Designing a three-helix minibinder against a TIGR03067 domain-containing protein

The target is a TIGR03067 domain-containing protein from Planctomycetota, a phylum of bacteria, and the sequence used here may be a single domain of it. The binder is a 66-residue minibinder built from three helices. Every structure and every verdict on binding described below came out of structure prediction; nothing was measured at the bench.

Target sequence: MLTKTLWFGPLFCLALAQPANDDKAKKDLERMQGTWTMHVLEVDGKDLPADKIQGTLLIVKKDDYRTKVKDKLLPGFRIKLDPSKNPKTIDMIQTMPDGTEKTVKGIYTFENNTFKLARGLTAEQERPNQFATWPNTSYFVVTWKKKS
Starting design: MSEEEILYEFIELIRKNPELRYKAYIAYAVSSGQTADFDNPKSVDLELLKDVYEELKDDVEEVKKQ

Folding the sequences together gives this model.
């Protein structure tokens, strides 16, 4: 019965979707590599003053996402990207001092030499659906600018 | 009070005071790039919390007056 061939359709579609998504995730992760400067940090509808964000760097190496503040490289996140979503999603996995893991749910986008990330302040918050914040919502949007 | 005792008292104030808790989550995220779980004090990095405490000293004193 030719329906066995058509039955492979869902399996075939799944296999095709997986390689395409893996390639897009690898390309986005590659584009995220390197050192970035904090250009804008918006929290709850307001941009932080420049003196609060000056000198803050992001360093991405493979899936390691770490902030450098005042020449100190801080503990970071392990990141996982899913560019098949709209907006594209980023999961930021943090190992806490007591050894437990928390996942902060975010979204990301690239625009020229910038990279934007939106997330909640805590791991318990829902993934945001936009690159904007509102008062008293405990979300932030960071805009990273490629260094050099 | 020892520095460690002060920081654990600060966590307790954070847990009991919604406005202080909100400001502490922001300050922690901005100063360290990390997230905190103030409902689990043992999971909080006390070295990073020191910077948050210094930033929020006035807010802590205001809460204590209440």
């Amino acid at each position: 019965m030719l329906t066995k061939t058509l039955w492979f359709g869902p399996l075939f579609c799944l296999a095709l979707a997986q390689p395409a998504n893996d390639d897009k995730a690898k390309k986005d992760l590659e584009r995220m590599q390197g050192t970035w400067t904090m250009h804008v940090l918006e929290v709850d509808g307001k941009d932080l003053p420049a003196d609060k964000i000056q000198g803050t760097l992001l360093i991405v190496k493979k899936d390691d996402y770490r902030t450098k503040v005042k020449d100190k490289l801080l503990p970071g996140f392990r990141i996982k990207l899913d560019p098949s979503k709209n907006p594209k999603t980023i999961d930021m996995i943090q190992t806490m001092p007591d050894g437990t893991e928390k996942t902060v749910k975010g979204i990301y986008t690239f625009e020229n030499n910038t990279f934007k990330l939106a997330r909640g302040l805590t791991a318990e918050q829902e993934r945001p659906n936009q690159f904007a914040t509102w008062p008293n919502t405990s979300y932030f949007v960071v805009t990273w600018k490629k260094k050099s | 009070m020892s520095e460690e005792e002060i920081l654990y008292e600060f966590i307790e104030l954070i847990r009991k005071n919604p406005e202080l808790r909100y400001k502490a989550y922001i300050a922690y995220a901005v100063s360290s790039g990390q997230t905190a779980d103030f409902d689990n004090p043992k999971s909080v990095d006390l070295e990073l919390l020191k910077d948050v405490y210094e930033e929020l000293k006035d807010d802590v004193e205001e809460v204590k007056k209440q």

The starting design met the target mainly through its second helix and the long loop that follows. On the helix, the binder's Tyr22 hydrogen-bonded to the target's Asp44 and lay against Asp44 and Ser138. Tyr25 rested on Leu121 and Thr122, Ile26 on Val43 and Leu121, and Val30 on Leu41 and Leu48. In the loop, Gln34 sat on Pro75 and Gln94 and hydrogen-bonded to Gln94 and to the backbone of Pro75. Thr35 contacted Val104, its backbone hydrogen-bonded to Gln94, and its side chain hydrogen-bonded to the backbone of Leu121. Asp37 formed a salt bridge with Lys102, although the like-charged Glu124 was close by. Further along, Asn40 hydrogen-bonded to Asp98, Ser43 touched Met96 and Asp45 touched Pro97. On the third helix, Glu55 formed a salt bridge with Lys52. The site is therefore mixed: greasy patches from the target's strands and loops, edged by polar and charged groups.

1. It seems that V30Q, when placed in the working design, was strongly unfavorable to binding. Val30, on the second helix, had been nestled against the target's Leu41 and Leu48, and with glutamine there the prediction settled on no reliable pose. A likely reason is polarity: glutamine carries an amide into a spot lined by two leucines, where it would be poorly matched. The working design kept its valine.

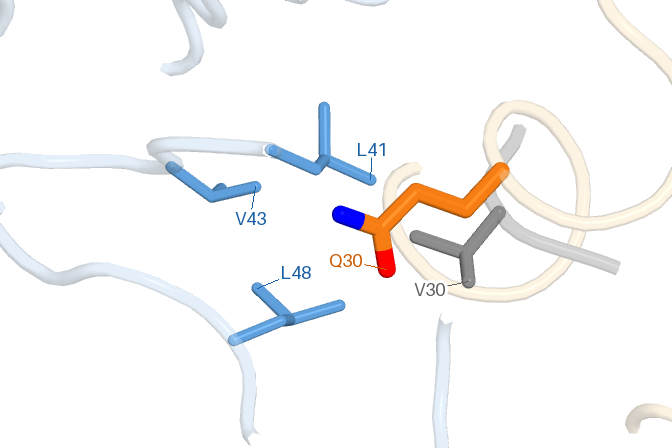
The V30Q substitution laid onto the earlier design's pose, with the old side chain in gray, the new one in orange and the target's Leu41, Val43 and Leu48 in blue. In every panel, a dashed line is a polar contact in that particular model; some don't hold up in repeat predictions, and the text doesn't count them.

2. In comparison to the working design, the binder carrying S43I showed essentially no change in predicted affinity for the target. Ser43 lies in the loop and had contacted the target's Met96; isoleucine kept that contact and added one to Asp98. Elsewhere, the binder's Gln34 gained a hydrogen bond to the backbone of Gly76, while Asn40 lost its hydrogen bond to Asp98. These gains and losses may simply have offset one another. The design was not carried forward, and serine stayed.

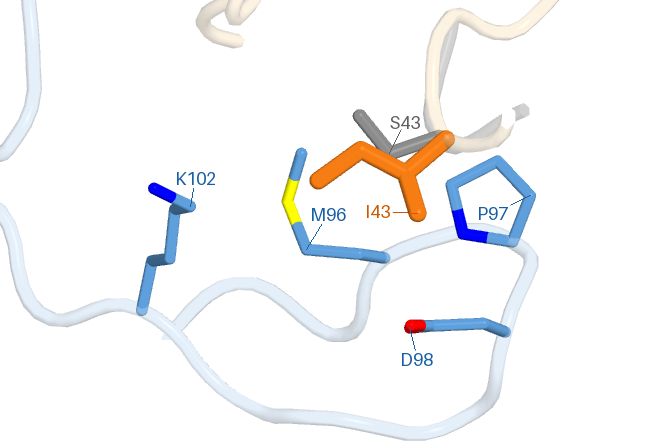
Close-up of the S43I substitution with the target's Met96, Pro97, Asp98 and Lys102.

3. What happened to predicted binding with S43A is that it went down, and by a large margin. Serine's contact with the target's Met96 was gone, because the model found no pose it could trust. The contacts do not really explain this. Alanine is only slightly smaller than serine, and the missing hydroxyl cannot be the whole story, since isoleucine lacks one too and was tolerated at the same position. The working design still carried Ser43.

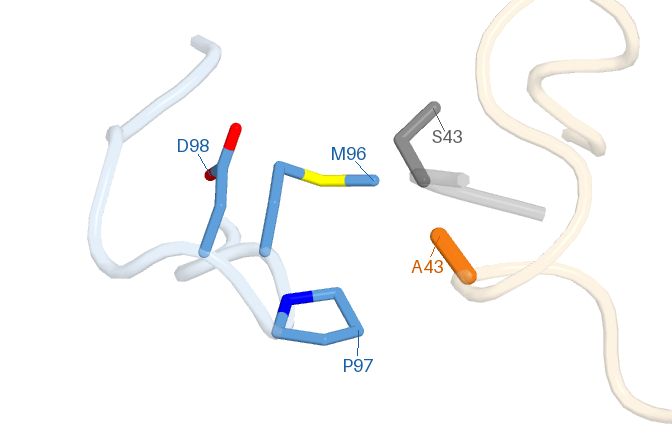
Close-up of the S43A substitution with the target's Met96, Pro97 and Asp98.

4. With A36G applied, binding to the target was presumably much reduced. Ala36 sits in the loop between the second and third helices and made only marginal contact with the target's Met96, so little direct contact was at stake, yet the predicted pose fell apart. Glycine has no side chain and allows the backbone more freedom, which may have left the loop less settled. Alanine was retained.

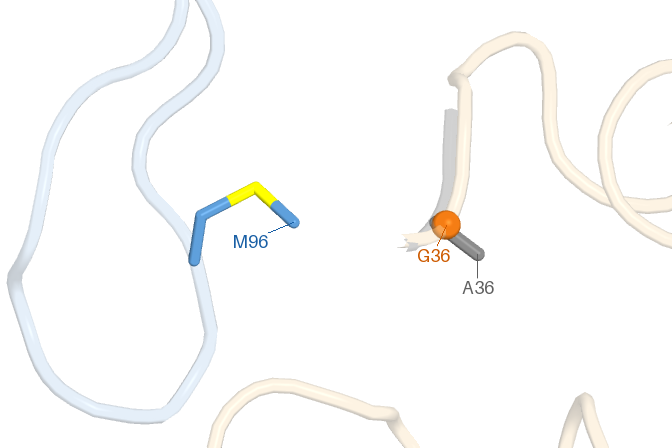
The A36G substitution laid onto the earlier design's pose, with the target's Met96.

5. For the binder carrying S31D, the association with the target was predicted to be heavily disfavored relative to the working design. Ser31, near the end of the second helix, only grazed the target's Val69 and Leu74, and with aspartate no dependable pose emerged. Those neighbors are both hydrophobic, so a plausible reason is that a negative charge was unwelcome beside them. The working design went on with Ser31.

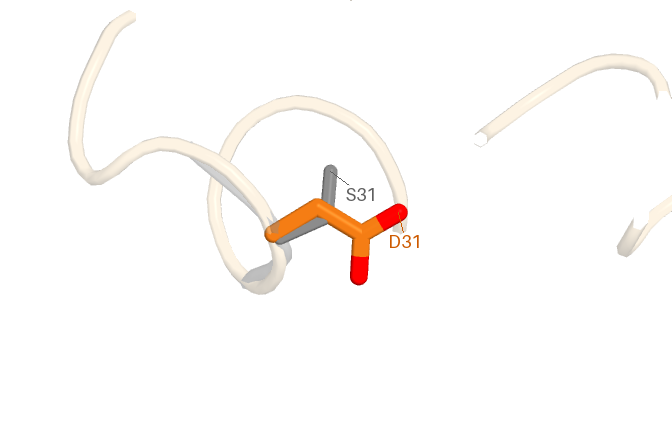
The S31D substitution laid onto the earlier design's pose, with no target residue close enough to be drawn.

6. With V30A in place, the binder appeared to underperform the working design by a wide margin. This was the same helix position as in V30Q, where valine leaned on the target's Leu41 and Leu48. Alanine is nonpolar as well, but smaller, and the model could not place the binder with confidence. The loss may reflect a side chain too short to fill the space beside the two leucines. Val30 remained.

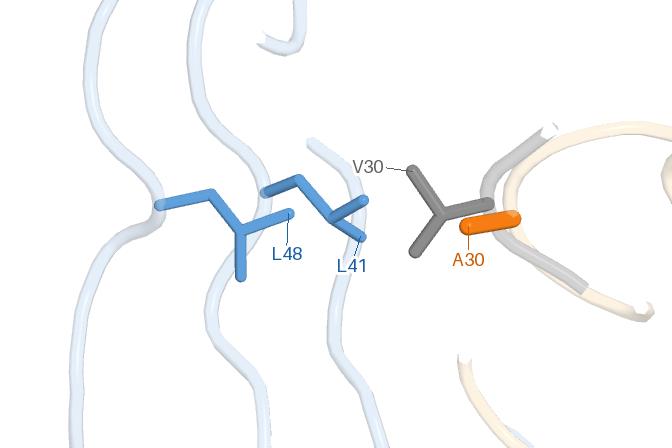
The V30A substitution laid onto the earlier design's pose, with the target's Leu41 and Leu48.

7. It seems that T35Q, when placed in the working design, was strongly unfavorable to binding. Thr35 is a busy loop residue: it touched the target's Val104, its backbone hydrogen-bonded to Gln94, and its side chain hydrogen-bonded to the backbone of Leu121. With glutamine, no credible pose was predicted and none of these contacts could be counted on. Glutamine is longer than threonine and may have been too large for this spot. Threonine was kept.

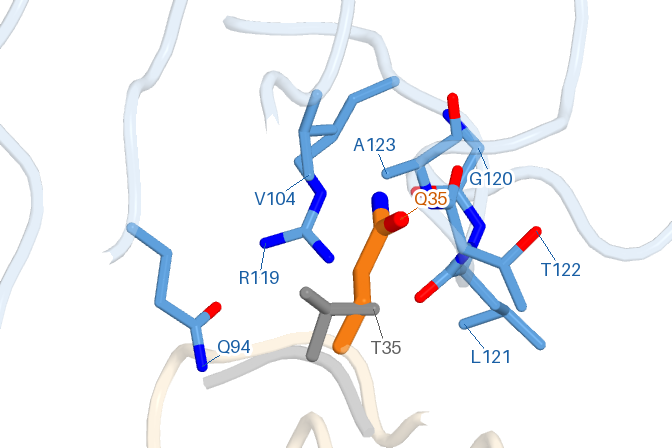
The T35Q substitution laid onto the earlier design's pose, with the target's Gln94, Val104, Arg119, Gly120, Leu121, Thr122 and Ala123.

8. In comparison to the working design, the binder carrying Y22K showed a clear gain in predicted affinity for the target. Tyr22, on the second helix, had hydrogen-bonded to the target's Asp44 and lain against Asp44 and Ser138. Lysine gave up those contacts for a single hydrogen bond to Asn136. Fewer contacts do not explain a gain, though a positive charge in the neighborhood of Asp44 may have helped. This design, with Lys22, became the working design.

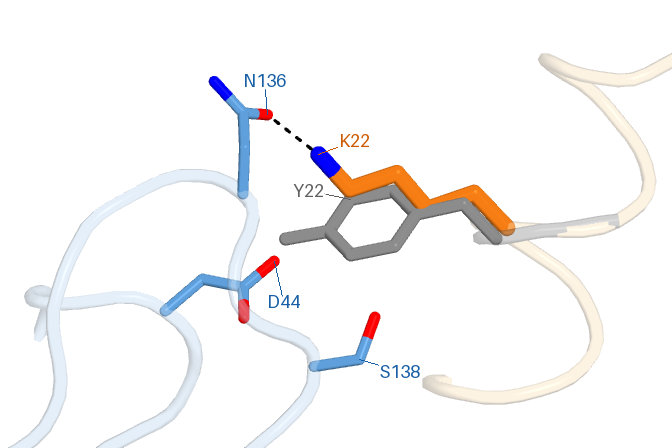
Close-up of the Y22K substitution with the target's Asp44, Asn136 and Ser138.

9. What happened to predicted binding with A36M is that it went down. The new methionine, like the alanine before it, made only slight contact with the target's Met96. The differences lay in its neighbors: the binder's Ile26 lost its contact with Leu121, and Gln34 lost both its contact with Gly76 and its hydrogen bond to Gln94. The bulk of methionine may have disturbed the loop without earning a contact in return. The working design held on to Ala36.

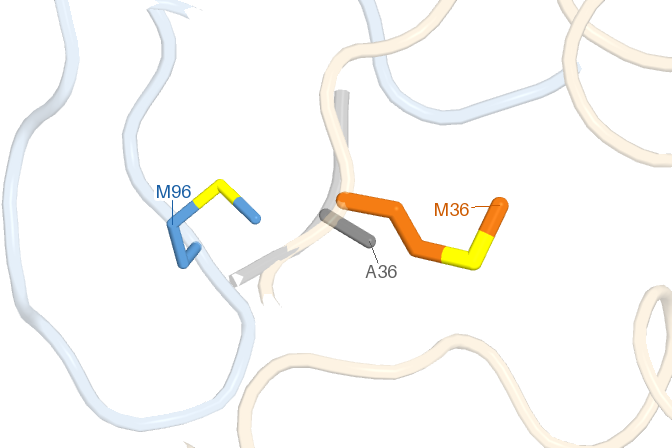
Close-up of the A36M substitution with the target's Met96.

10. With A36N applied, binding to the target was presumably maintained at about the same level. Asparagine made slight contact with the target's Met96 and Thr122, where alanine had reached only Met96. In exchange, the binder's Gln34 lost its contact with Gly76 and Asp45 lost its contact with Pro97. Asparagine is smaller than methionine, which may be why this loop position accepted it more easily. The design offered no advantage, so Ala36 stayed in the working design.

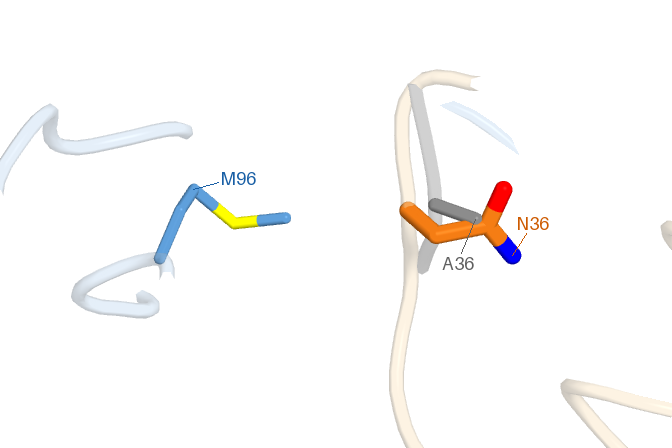
Close-up of the A36N substitution with the target's Met96.

11. For the binder carrying T35V, the association with the target was predicted to be clearly favored over the working design. Valine is close to threonine in size but has no hydroxyl, so the side-chain hydrogen bond to the backbone of Leu121 disappeared. The backbone hydrogen bond to Gln94 and the contact with Val104 survived, and a contact with Thr122 was added. Nearby, the binder's Gln34 lost its contact with Gly76 and its hydrogen bond to Gln94. The nonpolar side chain probably suited Val104 better than a polar one. Val35 joined Lys22 in the working design.

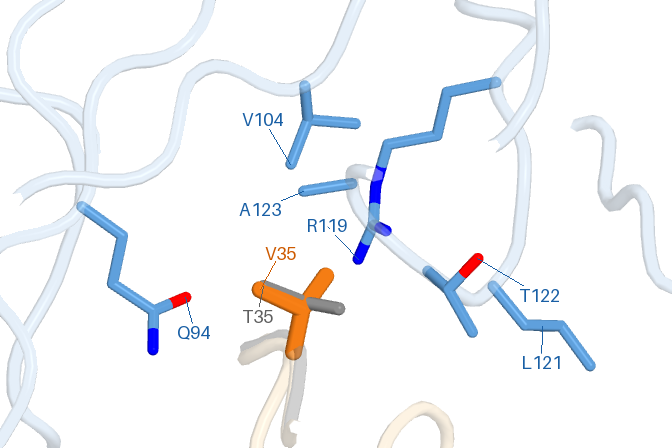
Close-up of the T35V substitution with the target's Gln94, Val104, Arg119, Leu121, Thr122 and Ala123.

12. With V30M in place, the binder appeared to underperform the working design. Methionine touched the same two target residues as valine, Leu41 and Leu48, and no other contact changed, so the contact list does not account for the loss. One possibility is that the longer, more flexible side chain fits this spot less neatly than compact valine. Val30 was left as it was.

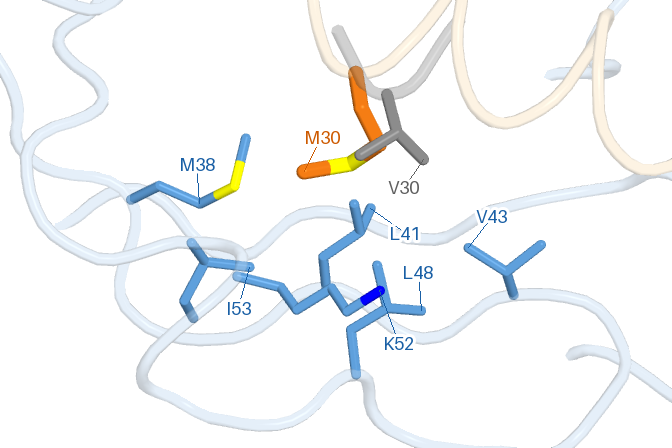
Close-up of the V30M substitution with the target's Met38, Leu41, Val43, Leu48, Lys52 and Ile53.

13. It seems that D45L, when placed in the working design, was strongly unfavorable to binding. Asp45, in the loop just before the third helix, made only faint contact with the target's Pro97. Leucine rested on both Pro75 and Pro97, the binder's Gln34 gained a hydrogen bond to Gln94, and Val35 gained a contact with Met96. Against that, Ile26 lost its contact with Leu121, and Gln34 no longer lay against Gln94. These changes do not explain so large a drop; the loss of aspartate's charge may matter in a way the contacts do not show. Asp45 was retained.

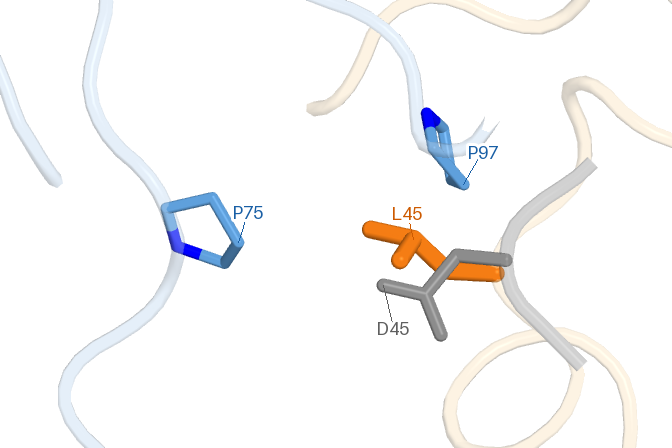
Close-up of the D45L substitution with the target's Pro75 and Pro97.

14. In comparison to the working design, the binder carrying V35P showed a large loss of predicted affinity for the target. Val35 had touched the target's Val104 and Thr122 while its backbone hydrogen-bonded to Gln94. With proline, the prediction yielded no trustworthy pose. Proline is nonpolar like valine, but its ring stiffens the backbone, and that may have upset the loop at a point where the backbone itself contacts the target. The working design kept Val35.

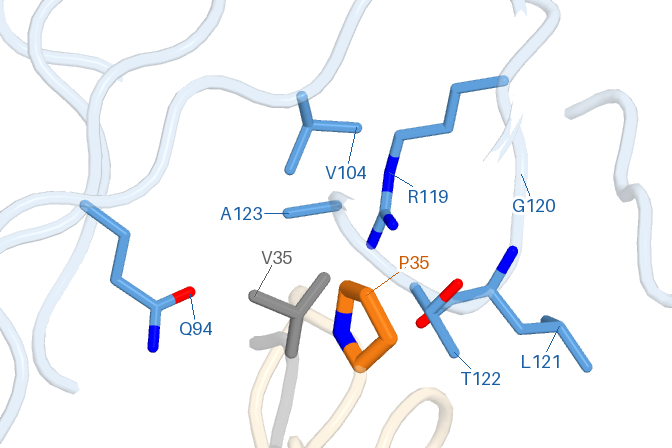
The V35P substitution laid onto the earlier design's pose, with the target's Gln94, Val104, Arg119, Gly120, Leu121, Thr122 and Ala123.

15. What happened to predicted binding with V30W is that it went down. On paper the interface grew: tryptophan contacted the target's Leu41, Leu48 and Lys52, the binder's Gln34 regained a contact with Gly76, and Glu55 formed a salt bridge with Lys52. Contacts alone therefore do not explain the result. The large aromatic ring may have been more than the space could hold without strain. Val30 stayed in place.

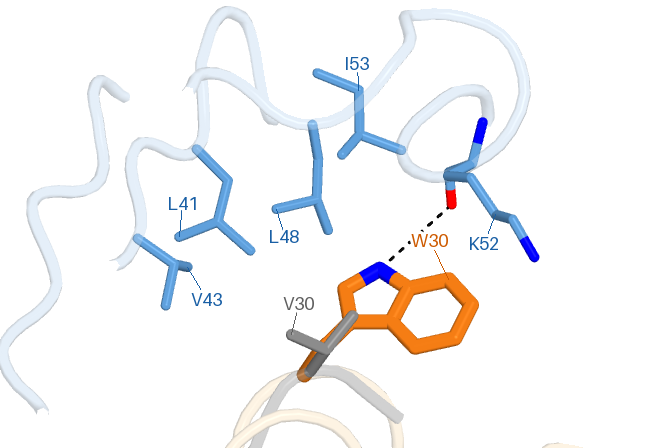
Close-up of the V30W substitution with the target's Leu41, Val43, Leu48, Lys52 and Ile53.

16. With D37S applied, binding to the target was presumably much reduced. Asp37, in the loop, had lain against the target's Lys102 and formed a salt bridge with it, while sitting near the like-charged Glu124. Serine made only slight contact with Met96 and Lys102. It relieved the repulsion from Glu124 but surrendered the salt bridge, and the loss of that charge pairing is the likely reason for the drop. Aspartate was kept.

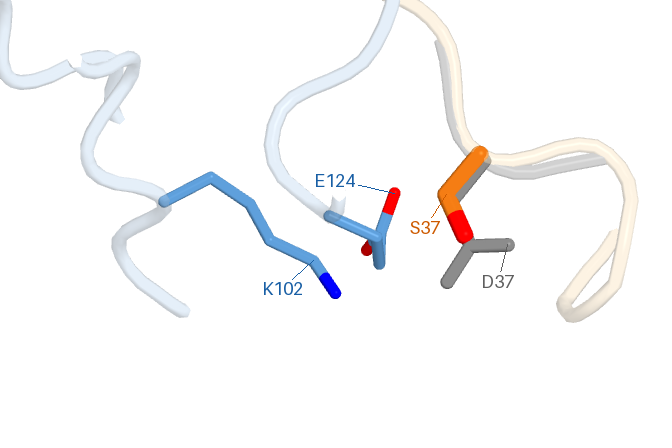
Close-up of the D37S substitution with the target's Lys102 and Glu124.

17. For the binder carrying Q34L, the association with the target was predicted to be clearly favored over the working design. Gln34, at the start of the loop, had rested on the target's Pro75 and Gln94. Leucine covered those two and also Gly76 and Phe77. Elsewhere, the binder's Leu48 gained a contact with Leu74, and Glu55 a salt bridge with Lys52. A nonpolar side chain probably suits the surface offered by Pro75 and Phe77 better than an amide does. Leu34 entered the working design alongside Lys22 and Val35.

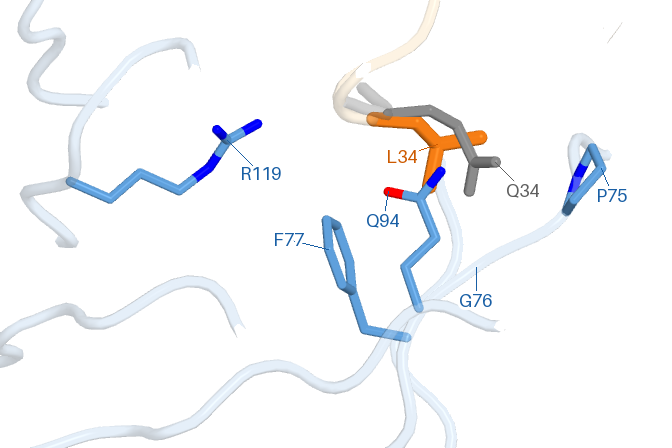
Close-up of the Q34L substitution with the target's Pro75, Gly76, Phe77, Gln94 and Arg119.

18. With S32T in place, the binder appeared to match the working design. Ser32, at the end of the second helix, had only brushed the target's Thr67 and Leu74; threonine made a firmer contact with Leu74. The extra methyl group is a small addition, and it may have been too small to shift the prediction. Ser32 stayed.

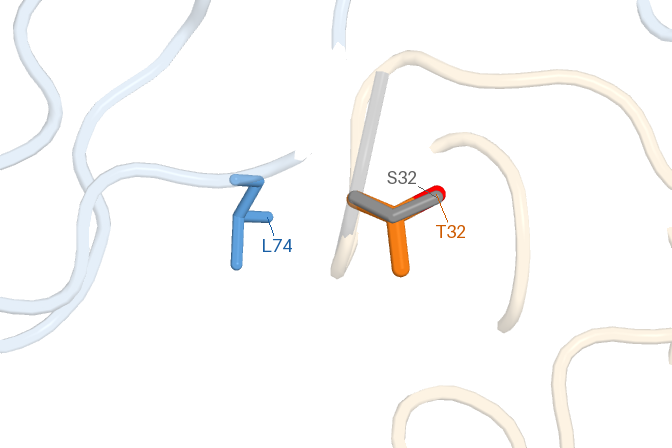
Close-up of the S32T substitution with the target's Leu74.

The best design overall was the one that carried Y22K, T35V and Q34L together, and it was predicted to bind far better than the starting design.

Final design: MSEEEILYEFIELIRKNPELRKKAYIAYAVSSGLVADFDNPKSVDLELLKDVYEELKDDVEEVKKQ

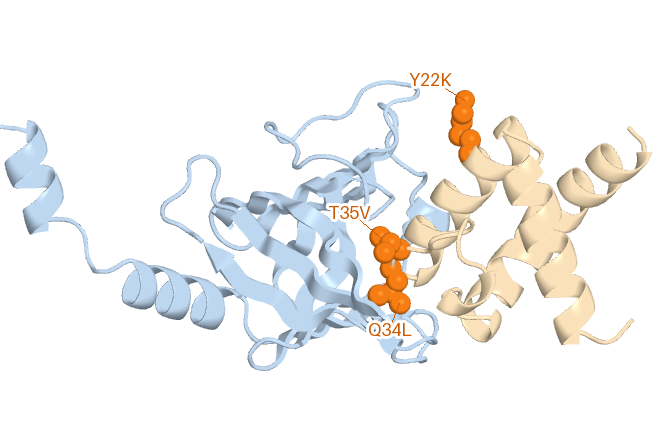
The whole final complex, with the target in pale blue, the binder in pale orange and the side chains that differ from the start as orange spheres.

What this target wants from a binder, as far as the predictions go, is a compact nonpolar core with a few well-placed charges around it. At position 30, facing the target's Leu41 and Leu48, they favor valine: a polar side chain and a smaller one both did very badly, and two larger ones did worse even though they kept the contacts. At position 34, leucine is favored over glutamine against Pro75, Gly76, Phe77 and Gln94. At position 35, valine is favored beside Val104 and Thr122, with the backbone hydrogen bond to Gln94 in place; glutamine and proline are best avoided there.

Charge matters at position 37, where an aspartate paired with Lys102 is favored despite the nearby Glu124. Aspartate is also favored over leucine at position 45, and lysine over tyrosine at position 22, though the contacts explain neither preference well. An aspartate at position 31, close to Val69 and Leu74, is one to avoid.

Some loop and helix-end positions looked more forgiving, within limits. Position 36 accepted alanine or asparagine but not glycine or methionine. Position 43 accepted serine or isoleucine but not alanine, for reasons that remain unclear. Position 32 took serine or threonine equally well. The binder's Ile26, against Val43 and Leu121, and its Glu55, paired with Lys52, also belong to the final predicted interface, but neither was varied, so how much they matter is still open.